A binder for this site on the PemK/MazF family toxin of Ferroplasma acidiphilum had to cover nonpolar side chains on strands and loops while accommodating the arginines, lysines and hydroxyl groups among them. Burying the first kind of surface tends to pay, whereas burying the second without a partner tends to cost. All structures and binding changes described here came from a computational model, and none was observed experimentally.

Target sequence: MPESGDVILTRVRFADGSGSKIRPALVLFEELGNVVIAGITTNLRMKGIYISTSEGVPQDSVIKLNYIFTITNDTILKTVFRLSKEKRQLVLKELKEKLEMLDL

Starting 73-residue minibinder: DDEYFTEEEKIGLKYQWKYMDWVDNNPDITISEFMEILKKELSPEEYKKVKKGMEAFFKAVLGVTPEEEEELQ

Modelled complex:
């Protein structure tokens, strides 16, 4: 079972059904076999939460909190590492701030 | 604390992470094409280490070789 804060490798299917690719992602939470994740990119010009190689990624990367989607547990291939408690708290803070837009 | 990958698998992970970034910019690039670019850029010794790392990573994560994964695509 994936845990919140796990950085994973997962298959992501192309929308047109033509194939799939393997992508890194951050597990936000799991419920009843549905795993909600945020995408990860090495494009450091993207806005997001930066993670460095000292934290466990093989290359400096960005967690994209504006690229969130749901996968099933059976598409998860491997856990790479789990974010530190401090970094998990930062992710939570940033997500809460984005969700406050619902209260506008 | 638990180790998620062997040292050889970590080499493969590094280059798979890089390949995934390349796919973002060129979705048609294959693993074979990526490896050919690496072969040109790396010394023979470095390339051999990377190739073995990629094989170890694919076996550990997917249970297949990089060539087999590409054929399934």

The binder's first helix laid Leu13, Trp17 and Met20 over a patch that included the target's Leu9, Pro24 and Pro58, while its Asp21 and Asp24 engaged the target's Thr42 and Arg23. Binder loop residues Tyr4 and Phe5 covered the target strand from Lys78 to Phe81. The third helix contributed Phe57, Val61 and Leu62, and the fourth Glu69. Each round was built on, and compared with, the best design so far, called the reference.

In the first round, F5M left predicted binding essentially unchanged. The binder's Phe5 had rested against the target's Lys78 and Val80, whereas the flexible methionine found no lasting partner. Some neighboring contacts with Thr79 and Val80 also went, perhaps offset by a new hydrogen bond from binder Gln73 to target Lys21. The starting design remained the reference.

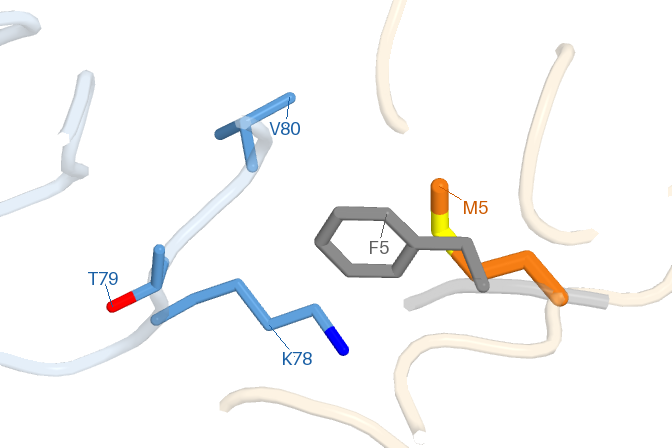
F5M beside the target's Lys78, Thr79 and Val80, with the old side chain gray, the new one orange and target residues blue. These views use one predicted model apiece and draw its polar contacts as dashes; some don't hold up in repeat predictions, and the text doesn't count them.

Round two combined L13V and E69Q, and the pair was computed to be unfavorable. The binder's Leu13 had touched target Pro58, and its Glu69 had formed a salt bridge with target Arg11. Valine has less reach and glutamine no charge, but the variant could not be placed reliably, and neither mutation could be singled out.

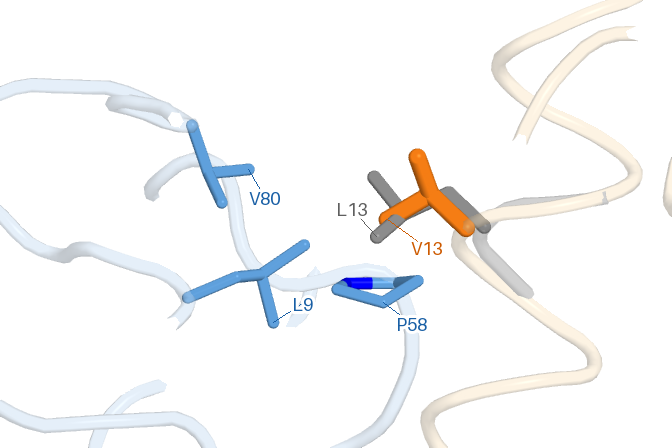
L13V with the target's Leu9, Pro58 and Val80.

F5E, in round three, ranked lower. The glutamate formed a salt bridge with target Lys78, and binder Lys14 reached target Pro58, but the ring's nonpolar contacts went, along with those of binder Tyr4 and Trp17 to target Val80. Methionine had shed the same contacts harmlessly, so the cost may have come from putting a charge beside a nonpolar surface.

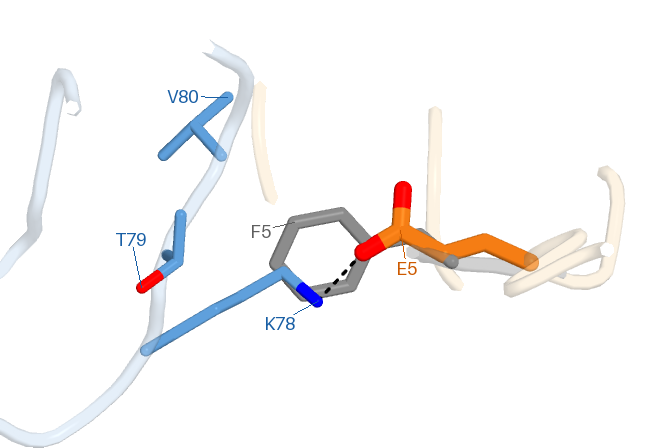
F5E next to target residues Lys78, Thr79 and Val80.

Round four tried T65S, with no appreciable change in predicted binding. Neither threonine nor serine at this binder loop position held a contact with the target, so the missing methyl group presumably mattered little. It was not kept.

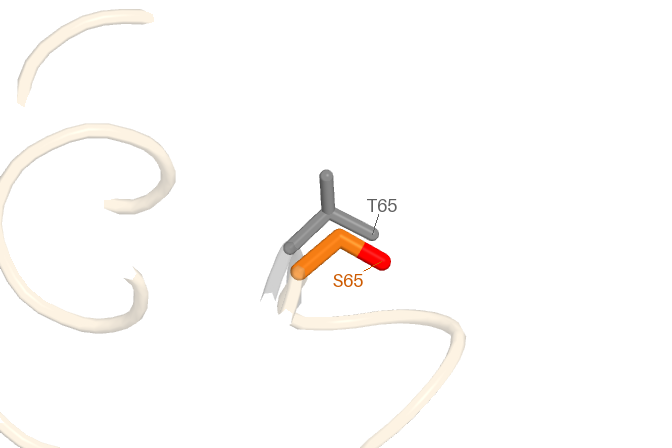
T65S, with no target residue near enough to be drawn.

L62W, in round five, gave a far poorer predicted binder. Leu62, on the binder's third helix, had fitted against the target's Ile22 and Leu77. No trustworthy pose emerged with tryptophan, so crowding by its large, rigid indole was only an inference.

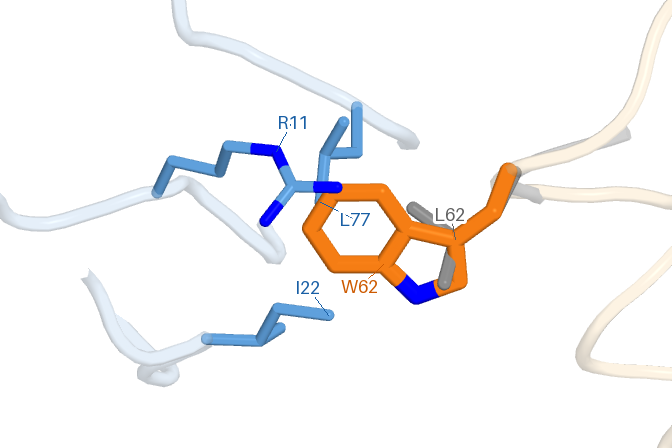
L62W laid onto the earlier design's pose, with the target's Arg11, Ile22 and Leu77.

With W17Y in round six, predicted binding was sharply reduced. The binder's Trp17 had spanned the target's Leu9, Pro24, Val57, Pro58 and Val80 while hydrogen bonding to Ser61. Tyrosine is also aromatic, but it is smaller and holds its polar group elsewhere, so it probably could not do both jobs. The variant's position on the target was uncertain.

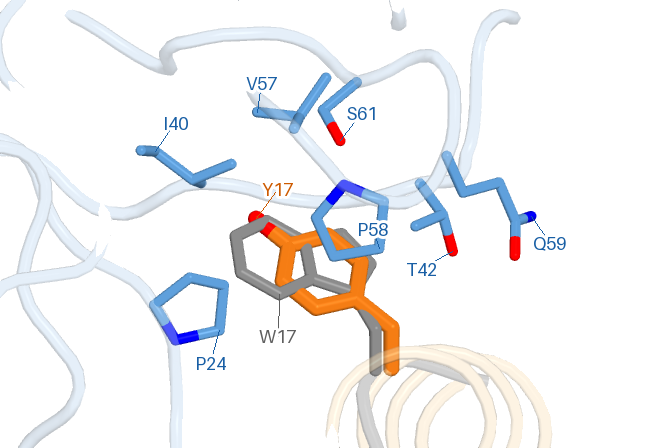
W17Y among the target's Pro24, Ile40, Thr42, Val57, Pro58, Gln59 and Ser61.

Round seven introduced L62F, which ranked lower. Again the complex could not be modelled with confidence. The smaller penalty than with tryptophan was consistent with limited room beside the target's Ile22 and Leu77, where a larger ring would be harder to accommodate.

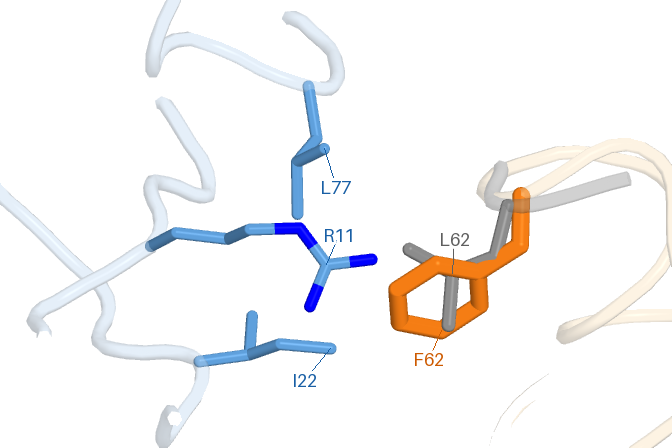
L62F facing the target's Arg11, Ile22 and Leu77.

Round eight paired F5W with L62H and was computed to be strongly unfavorable. The first enlarged the binder's ring by target Lys78 and Val80, and the second put a polar ring against target Ile22 and Leu77. Either could have done the damage, and there was no dependable pose to consult.

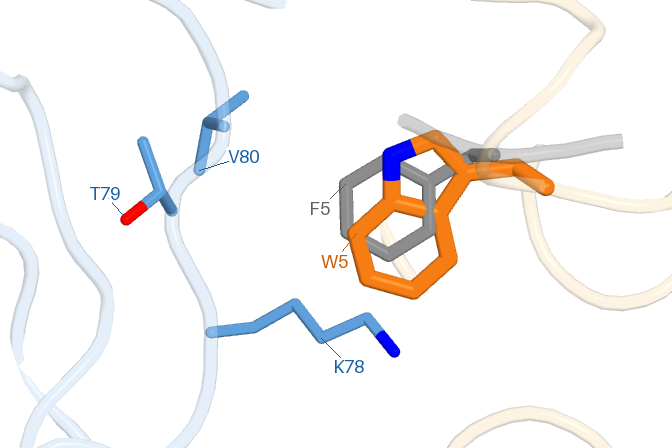
F5W alongside the target's Lys78, Thr79 and Val80.

F5Y, in round nine, reduced predicted binding. It added only a hydroxyl to the ring that had met the target's Lys78 and Val80, yet the binder's placement became doubtful. Together with glutamate and methionine, this suggested that the position tolerated a nonpolar substitute better than a polar one.

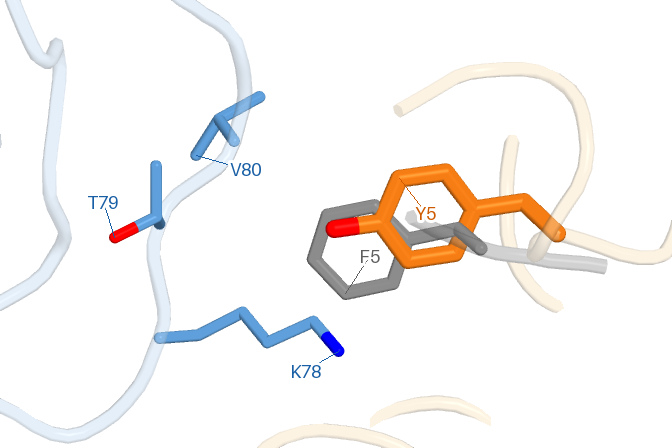
F5Y near Lys78, Thr79 and Val80 of the target.

In round ten, Y4A ranked about level with the reference. Alanine gave up the tyrosine's contacts with the target's Thr79, Val80 and Phe81, and binder Phe5, Trp17 and Val61 each lost some hold on that strand. A new backbone hydrogen bond between binder Glu3 and target Lys78 may have compensated. Tyr4 was retained, though it seemed less important than its contacts implied.

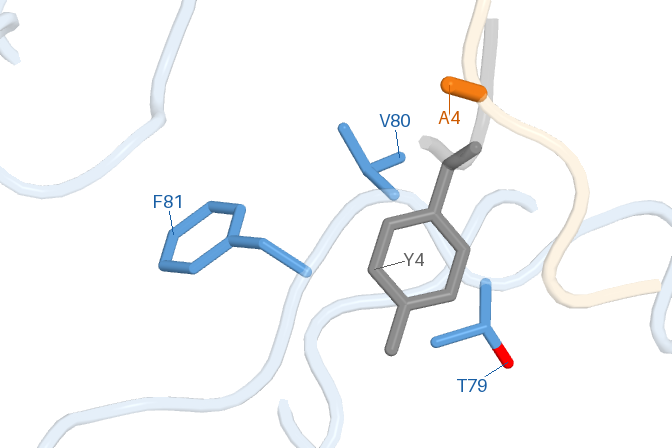
Y4A with the target's Thr79, Val80 and Phe81.

Round eleven tested E69Q alone, and it was a poorer predicted binder. The salt bridge from the binder's fourth helix to target Arg11 gave way to a glancing contact. In this setting, the neutral amide apparently found nothing to replace the lost attraction.

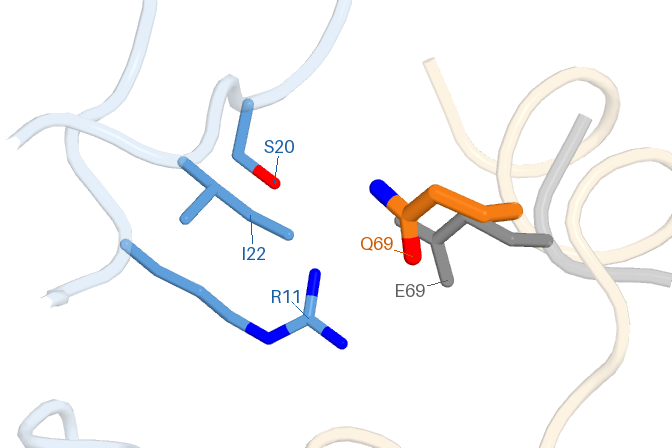
E69Q beside the target's Arg11, Ser20 and Ile22.

Q16G and E69L, made together in round twelve, ranked lower. The binder's Gln16 had only grazed target Ile22, and neither glycine nor leucine kept a stable contact, so the Arg11 salt bridge was again lost. Binder Asp21 gained polar links to target Arg23 and Thr41, and binder Lys14 to target Gln59, while binder Val61 left target Lys78. Glycine may also have loosened the first helix, but the two effects could not be separated.

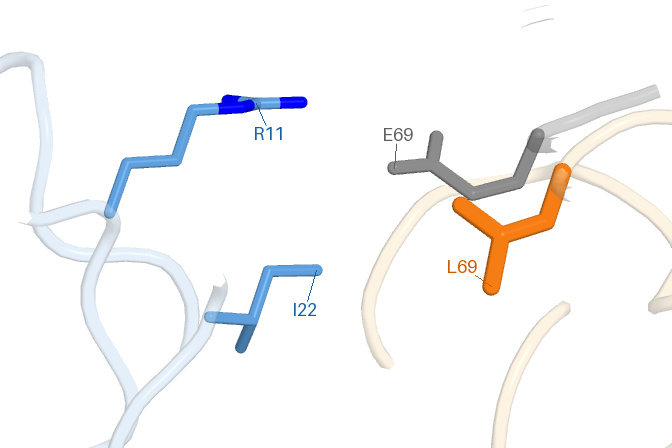
E69L with the target's Arg11 and Ile22.

L62M, in round thirteen, was computed to be roughly neutral. Methionine preserved leucine's contacts with the target's Ile22 and Leu77, probably because an unbranched chain could bend into a space that rings could not. The reference was still the starting design.

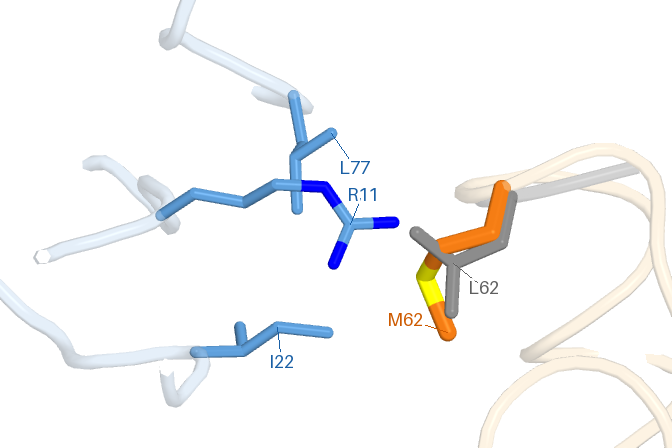
L62M against the target's Arg11, Ile22 and Leu77.

Round fourteen combined F5L and L62F, and predicted binding was reduced. The binder traded its ring by target Lys78 and Val80 for one by Ile22 and Leu77, and no convincing pose resulted. L62F had already been unfavorable alone, so little could be said about leucine at position 5.

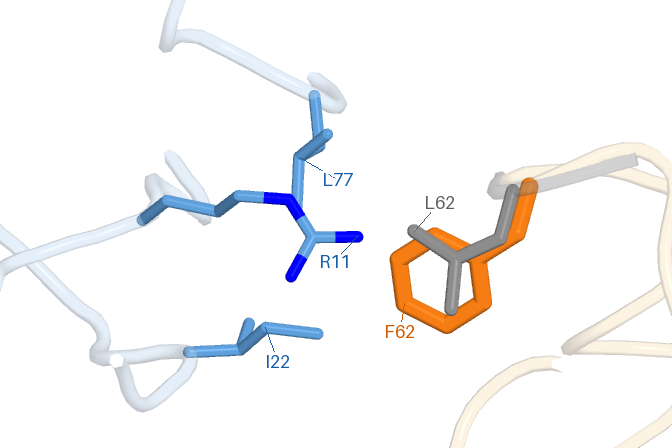
L62F, one of the two mutations, near the target's Arg11, Ile22 and Leu77.

K18R, in round fifteen, made no real difference to the ranking. Lysine and arginine on the binder's first helix both merely brushed target Gln59. The exchange preserved the charge and added no interaction, and it was not adopted.

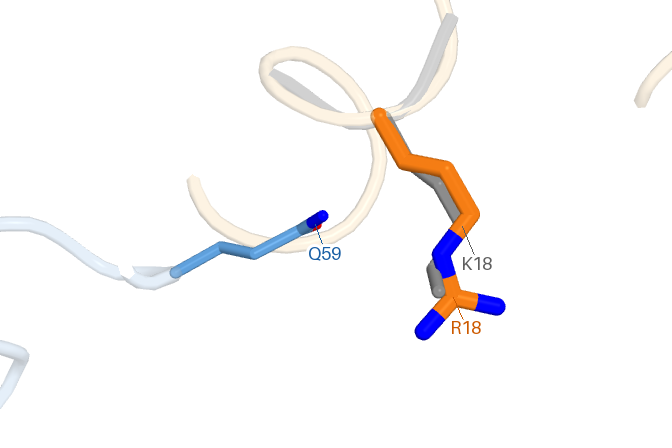
K18R next to the target's Gln59.

Round sixteen tried L62A, which was computed to be favorable. Alanine relinquished leucine's contacts with the target's Ile22 and Leu77 and only skimmed Arg11. However, binder Phe58 and Glu69 now reached Ile22, and binder Gln16 hydrogen bonded to its backbone, although binder Trp17 lost touch with target Leu9 and Val80. Removing bulk seemed to let the surrounding helices settle around Ile22, which fitted the neutral methionine and the unfavorable rings. This variant became the reference.

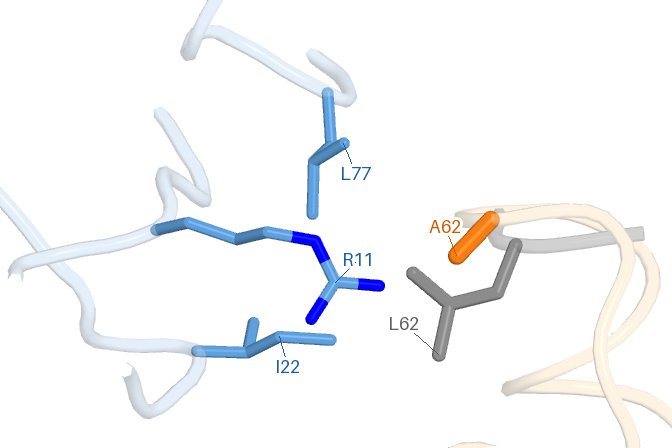
L62A opposite the target's Arg11, Ile22 and Leu77.

On that background, Q16F in round seventeen improved predicted binding. The glutamine's hydrogen bond to the backbone of target Ile22 was replaced by a phenyl ring lying against that residue, and covering nonpolar surface was plausibly worth more. Binder Asp21 also gained a hydrogen bond to target Gln59 and binder Val61 met target Leu9, while binder Val23 and Gln73 parted from target Lys21. The reference now carried L62A and Q16F.

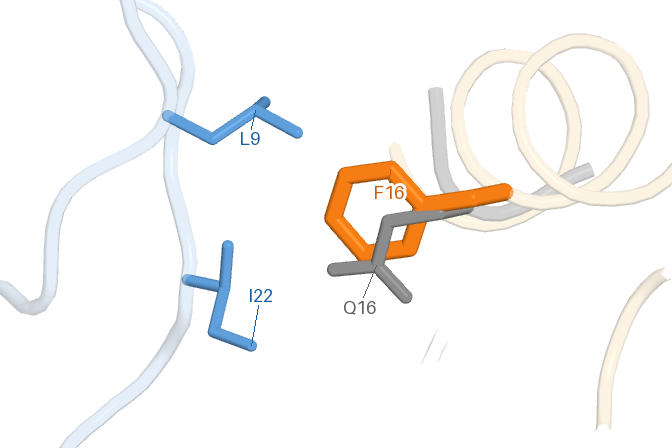
Q16F with the target's Leu9 and Ile22.

Round eighteen added D2N and E69Q, giving a better predicted binder, and both were kept. The binder's Asp2 had lacked a regular partner, whereas Asn2 hydrogen bonded to the backbone of target Val80. Gln69 exchanged the salt bridge for hydrogen bonds to target Arg11 and the backbone of Ser20 while staying against Ile22, and binder Gln73 returned to target Lys21. Unlike a carboxylate, an amide can both donate and accept hydrogen bonds. Since E69Q had been unfavorable in the starting design, either the remodelled surroundings of Ile22 now suited it or Asn2 outweighed its cost. No variant distinguished these explanations.

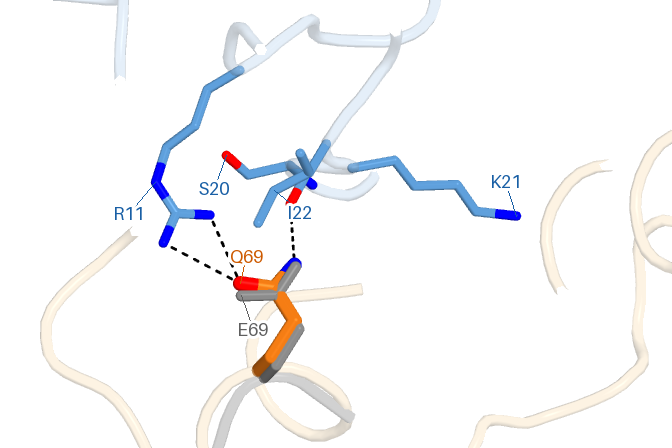
E69Q among the target's Arg11, Ser20, Lys21 and Ile22.

That design, carrying D2N, Q16F, L62A and E69Q, was the best overall. It ranked far higher than the start, and its interface was modelled with confidence.

Final sequence: DNEYFTEEEKIGLKYFWKYMDWVDNNPDITISEFMEILKKELSPEEYKKVKKGMEAFFKAVAGVTPEEQEELQ

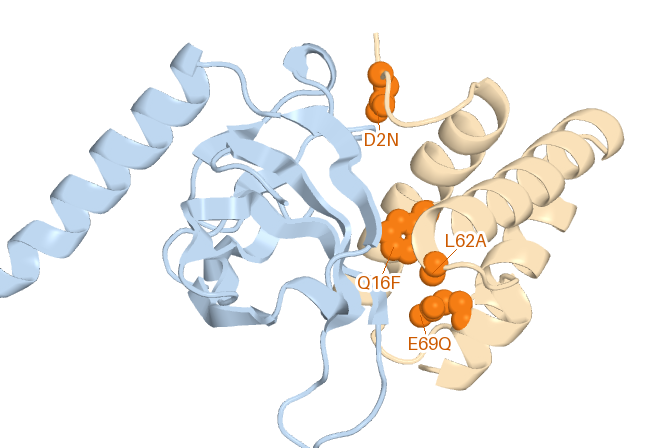
The final complex, with the target pale blue, the binder pale orange and side chains that differ from the start as orange spheres.

For this target, the predictions favored a tryptophan at binder position 17, covering the target's Pro24, Val57 and Pro58 and hydrogen bonding to Ser61. Nonpolar Leu13, Met20, Phe57 and Val61 supported it, while the binder's Asp21 and Asp24 served the polar rim at the target's Arg23, Thr41, Thr42 and Gln59, though none of these was tested alone. Around target Ile22, the preference was for a small side chain at binder position 62 and phenylalanine at 16, with binder Phe58 also making contact.

Binder position 69 appeared to need a polar partner for target Arg11: glutamate in the starting design, with glutamine succeeding only alongside Asn2, Phe16 and Ala62. Along the target strand around Val80, phenylalanine or methionine suited binder position 5, and the ring at position 4 was dispensable. The predictions argued against aromatic bulk at 62, tyrosine at 17, and glutamate or tyrosine at 5.